# Reading a minibinder interface on an Acinetobacter immunity protein

The starting design was an 80-residue minibinder that laid its first strand and third helix against an Immunity protein 35 domain-containing protein from Acinetobacter. All structures and binding effects here were computed, and none was tested experimentally.

Target sequence: MIEFEIAKQLVDKELIKISQDNGTDCMIYGIKGDIETGWLFSYNTVEFLKNNQSIYGLVGNLPLFISKDGELSYLQISSNE

Starting design: GSRRFRNKIIHMRIENGELVLEGPGLEDVLEELARAIRRLGLEEYWRAFENASTPEEKAVILVALHDRIMDHMFEEARRQ

On the binder's strand, I10 made a backbone hydrogen bond with target V59, M12 rested on target I55 and V59, and I14 touched target I55. Along the helix, binder H66 hydrogen-bonded to the backbone of target G60, and binder D67 to target Y29. Binder D71 formed a salt bridge with target K32, while binder F74 covered a patch including target L40 and P63. Each round made swaps in the best design so far and was judged against it.

## The first strand and its surroundings

Round 1 combined M to T at position 12 with H to L at position 66, and the pair was predicted to be unfavorable to binding. The binder could no longer be placed reliably, and the start was kept. Threonine has less reach toward target I55 and V59, and leucine cannot make histidine's hydrogen bond to target G60, so either swap could have been responsible.

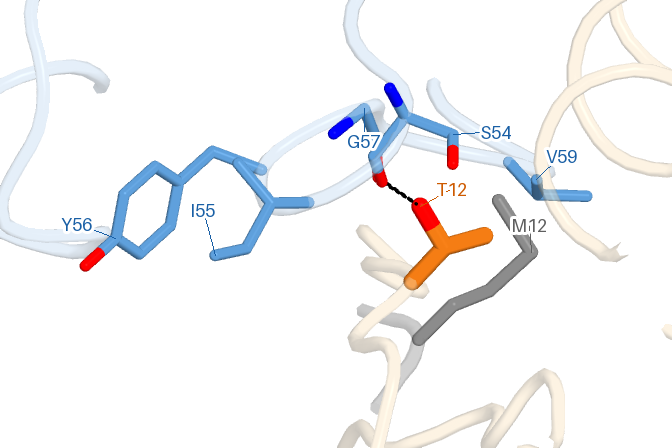
M to T at position 12 near target I55 and V59, with the old side chain gray, the new one orange and target residues blue. These views use one predicted model apiece and draw its polar contacts as dashes; the discussion ignores those that don't recur across predictions.

Round 2 tried R to W at position 6, with predicted binding on par with the start. The loop arginine had no stable partner, and tryptophan only grazed target L62. Binder M70 and M73 also picked up that leucine, but the swap was not kept.

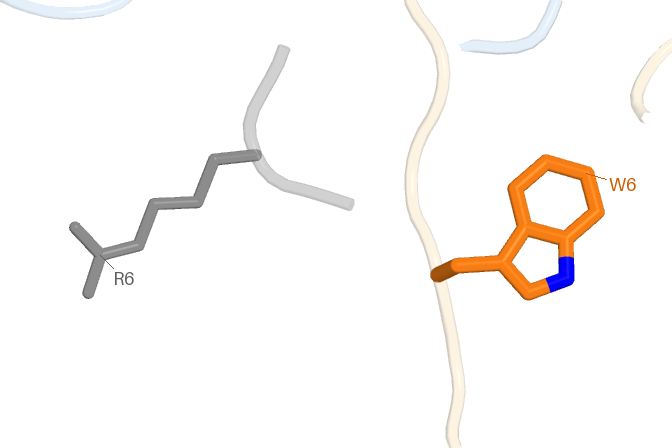
R to W at position 6, with the old binder laid onto the new pose and no target residue close enough to draw.

Round 3 paired M to A at position 12 with D to Y at position 71, and the variant was modelled to bind less strongly. No dependable pose emerged, and both swaps were dropped. Alanine removes most of the side chain that met target I55 and V59, while tyrosine removes the charge that paired with target K32. Their effects could not be separated.

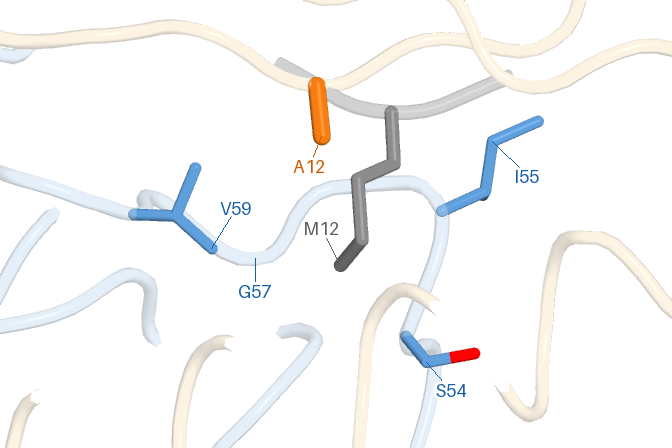
M to A at position 12 near target S54, I55, G57 and V59.

## The binder's helices

In round 4, swapping L to Y at binder position 40 left a stronger predicted binder, which became the best design so far. Neither side chain at this first-helix position held a steady contact with the target, so the contacts do not explain the gain.

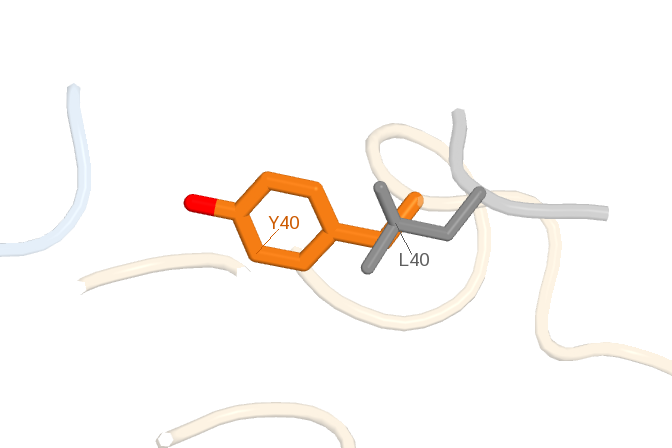
L to Y at binder position 40, with no target residue near enough to show.

With F to W at position 74, the round 5 design was expected to bind worse. Both rings lay against target K32 and L40. The larger indole may have fitted this pose less comfortably, but the unchanged partners offer no clear reason. Phenylalanine stayed.

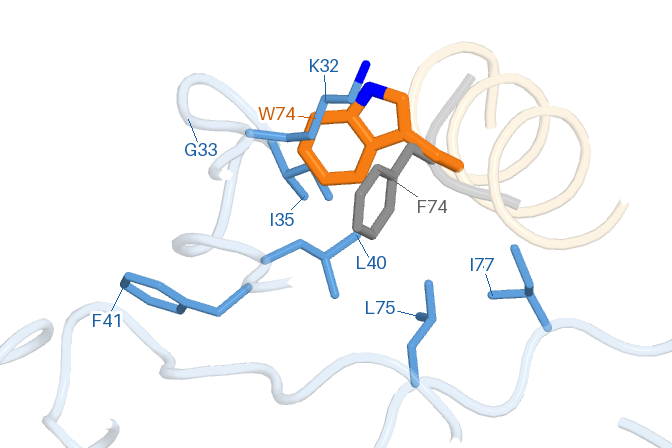
F to W at position 74 among target K32, G33, L40 and L75.

## The N-terminal loop and the end of the third helix

Round 6 brought I to Q at position 9 and D to E at position 71, which together appeared unfavorable in the prediction. Binder I9 had rested on target N22 and L58, whereas glutamine touched target I18 and hydrogen-bonded to target Y43. Glutamate kept the negative charge yet lost the salt bridge to target K32, suggesting that length matters to that pairing. Either change might account for the result, and neither was kept.

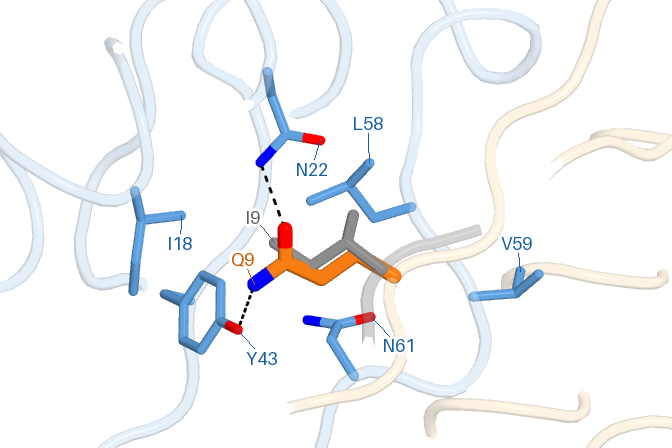
I to Q at position 9 near target I18, N22, Y43 and L58.

Round 7 tried R to F at position 3, giving a better predicted binder that was carried forward. Arginine had no lasting contact, and phenylalanine only brushed target I77 and S78, but the pose shifted. Binder K8 gained backbone hydrogen bonds with target G60 and N61, and binder N7 traded a hydrogen bond to target Y43 for packing against target L62. Binder I9 lost its hold on target N22 and L58. The benefit may have owed more to this reseating than to the ring's own contacts.

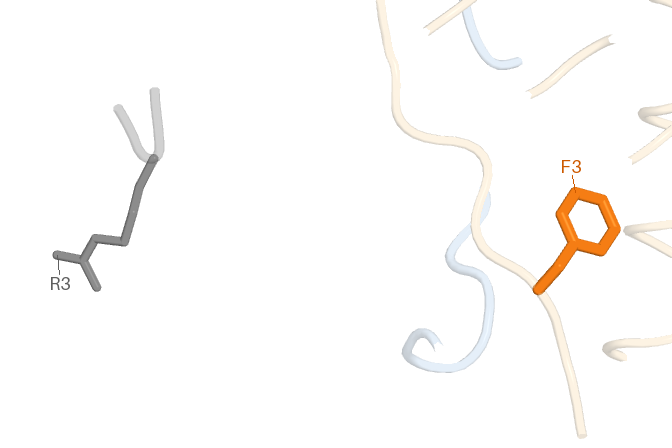
R to F at position 3, with the old binder overlaid on the new pose and no target residue close enough to draw.

Round 8 joined R to T at position 4 with M to V at position 73, and the variant was computed to bind less strongly. Position 4 still only skimmed the target around I77, and valine retained methionine's partners, target L75 and I77. Binder I9 regained target L58, while binder E56 lost target I55. Beta-branched valine generally suits helices poorly, but neither swap was tested alone. Both were discarded.

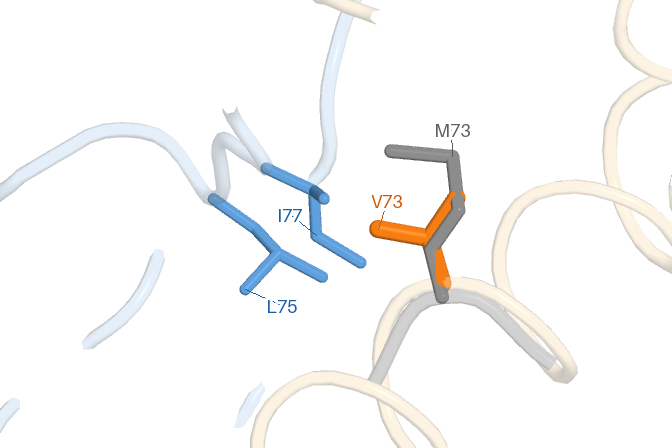
M to V at position 73 beside target L75 and I77.

## Around the target's V59, L62 and I77

In round 9, swapping V to F at position 29 strengthened predicted binding, and the swap was kept. Valine had scarcely reached target G60 from the first helix, while phenylalanine settled against both V59 and G60 of the target. Glycine leaves its backbone exposed, which probably offered a good surface for a flat ring.

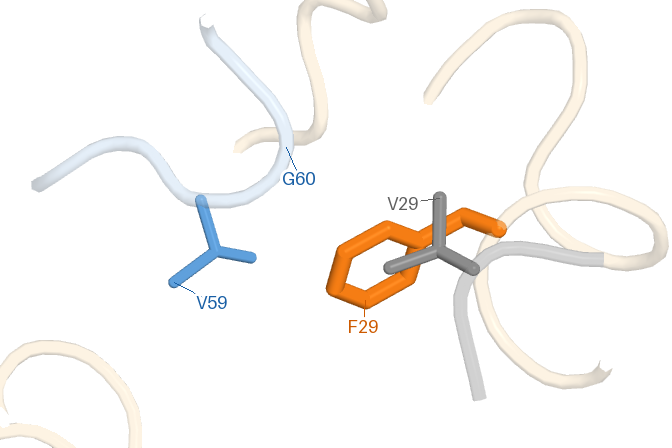
V to F at position 29 beside target V59 and G60.

With F to M at position 3, the round 10 design was expected to bind worse. By now binder F3 lay against target I77 and shared a backbone hydrogen bond with target S79. Methionine only grazed that stretch, and binder F5, H66 and M73 each lost an interaction. The rigid ring, which was retained, may have steadied the loop better than a flexible chain.

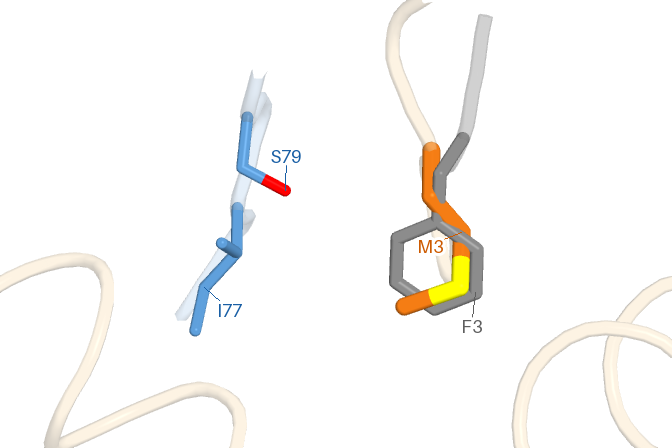
F to M at position 3 near target I77 and S79.

Round 11 made the swap N to L at position 7, which was predicted to be strongly unfavorable. Asparagine had hydrogen-bonded to the backbone of target L62 and nestled against target L62 and Y74. Leucine, similar in size but nonpolar, kept only the L62 packing. Although binder H66 gained a hydrogen bond to target N61, binder F3, F5 and E76 lost contacts. The amide probably helped pin the loop in place, and it stayed.

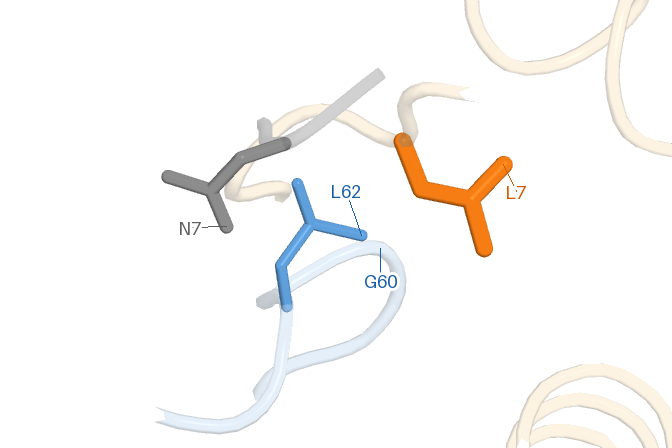
N to L at position 7 near target G60 and L62, with the old binder laid onto the new pose.

## Where the helices meet the target

Round 12 combined R to Y at position 13 with F to W at position 74, giving a better predicted binder, and both were carried forward. Binder R13 had leaned on target Y56, whereas tyrosine only brushed target I55 and Y56, and binder M12 lost target V59. At position 74, phenylalanine had met target L40 and L75, while tryptophan spread across target K32, T37, L40 and F65.

Tryptophan alone had fared worse in round 5. The intervening pose shift may have made room for it, or Y13 may have supplied the gain, so the credit belongs to the pair.

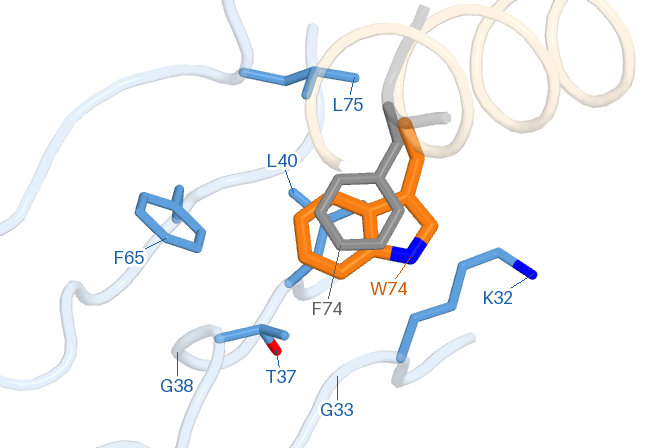
F to W at position 74 among target K32, T37, L40, F65 and L75.

Round 13 tested M to A at position 70, and the variant was modelled to bind about as strongly. Alanine kept target P63 but lost target L62, while binder I9 gained target N61 and binder H11 gained target N22. Those additions may have offset the loss. Methionine remained.

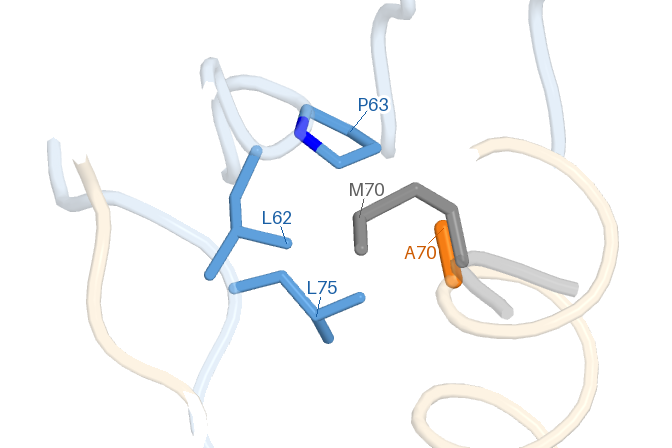
M to A at position 70 near target L62, P63 and L75.

In round 14, swapping Y to W at position 40 left predicted binding about equal. Tryptophan turned a glancing touch on target I77 into firmer packing, and binder M73 and W74 gained target L62 and L75, respectively. More contact brought no clear advantage, so tyrosine stayed.

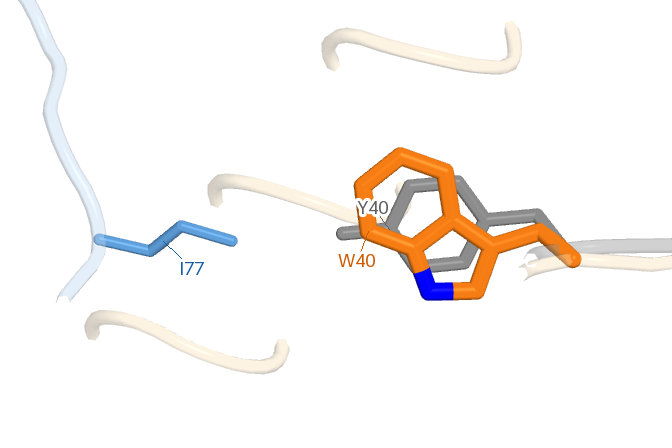
Y to W at position 40 beside target I77.

## Along the N-terminal loop

With S to H at position 2, the round 15 design was expected to bind about the same. Serine grazed target N80, and histidine just as lightly met target S79 through E81. Both chain ends may have been too mobile for this to matter. The swap was not kept.

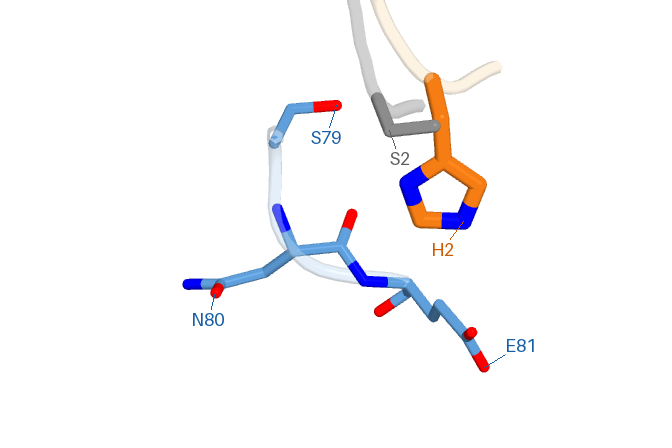
S to H at position 2 near target S79, N80 and E81.

Round 16 introduced I to N at position 9, which seemed inconsequential in the prediction and was set aside. Both side chains only skimmed the surface around target N22, Y43 and V59, so there was probably little to lose. Binder K8 gained packing with target G60, and binder H11 engaged target N22, without evident benefit.

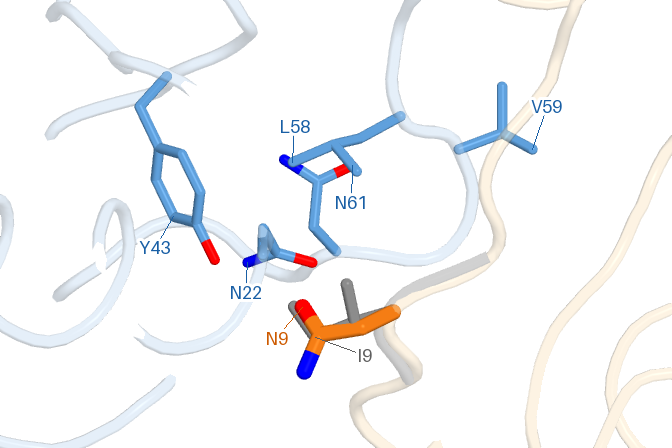
I to N at position 9 near target N22, Y43 and V59.

Round 17 tried N to W at position 7, giving a poorer predicted binder. Tryptophan lay against target G60 and L62 but lacked asparagine's hydrogen bond, and binder K8 lost its backbone bonds to target G60 and N61. New contacts from binder I9 and H11 apparently did not compensate. As with leucine, nonpolar packing seemed a poor substitute for the amide, and asparagine was kept.

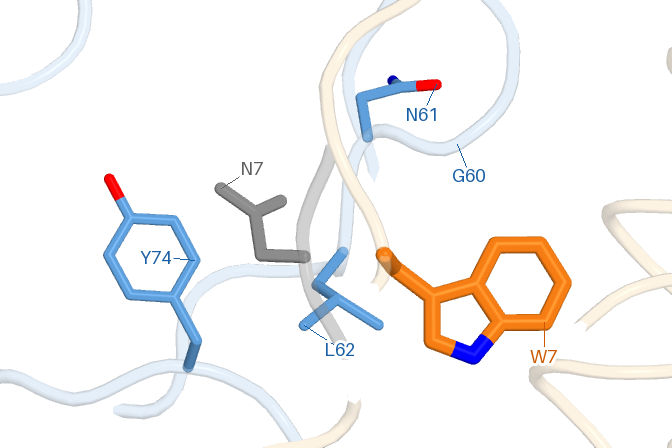
N to W at position 7 near target G60, N61, L62 and Y74.

Round 18 tested R to T at position 6, and the variant was computed to bind about as strongly as the best design so far. Both residues made only faint contact with target G60 and L62, consistent with the tolerance seen in round 2. Arginine stayed.

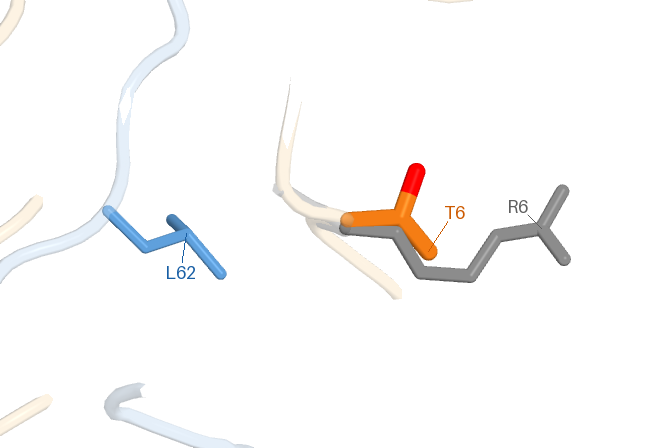
R to T at position 6 near target L62.

## What this target wants from a binder

The best design overall came from round 12 and was predicted to bind far better than the start. It carried R to F at position 3, R to Y at position 13, V to F at position 29, L to Y at position 40 and F to W at position 74.

Final design: GSFRFRNKIIHMYIENGELVLEGPGLEDFLEELARAIRRYGLEEYWRAFENASTPEEKAVILVALHDRIMDHMWEEARRQ

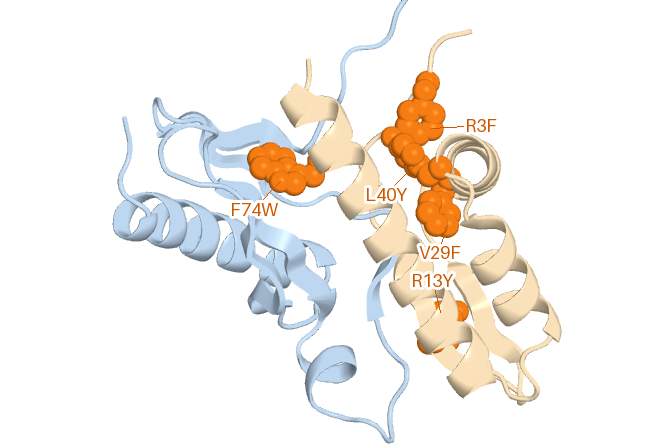
The final complex, with the target pale blue, the binder pale orange and side chains that differ from the start as orange spheres.

The predictions favor a binder that hydrogen-bonds to the target backbone from G57 to L62, using its own backbone at positions 8, 10 and 12 and the polar side chains of N7 and H66. Around those bonds they favor nonpolar packing, with binder M12 on target F48, binder I14 on target I55, and phenylalanines at positions 29 and 3 against target V59 and I77, respectively. On the third helix, the favored design paired D67 with target Y29 and D71 with target K32, and set an aromatic residue at position 74 against target L40. Tryptophan there was favored only alongside Y13 in the later pose. Binder Y40 helped for reasons the contacts left open, and tryptophan served about as well.

Binder positions 2, 6 and 70 tolerated the swaps tried, as position 9 did asparagine. The predictions argue against replacing binder N7 with a hydrophobic residue or F3 with methionine. More tentatively, because these swaps came in pairs, they discourage shortening binder M12 or M73, removing H66, or disturbing the salt bridge made by D71.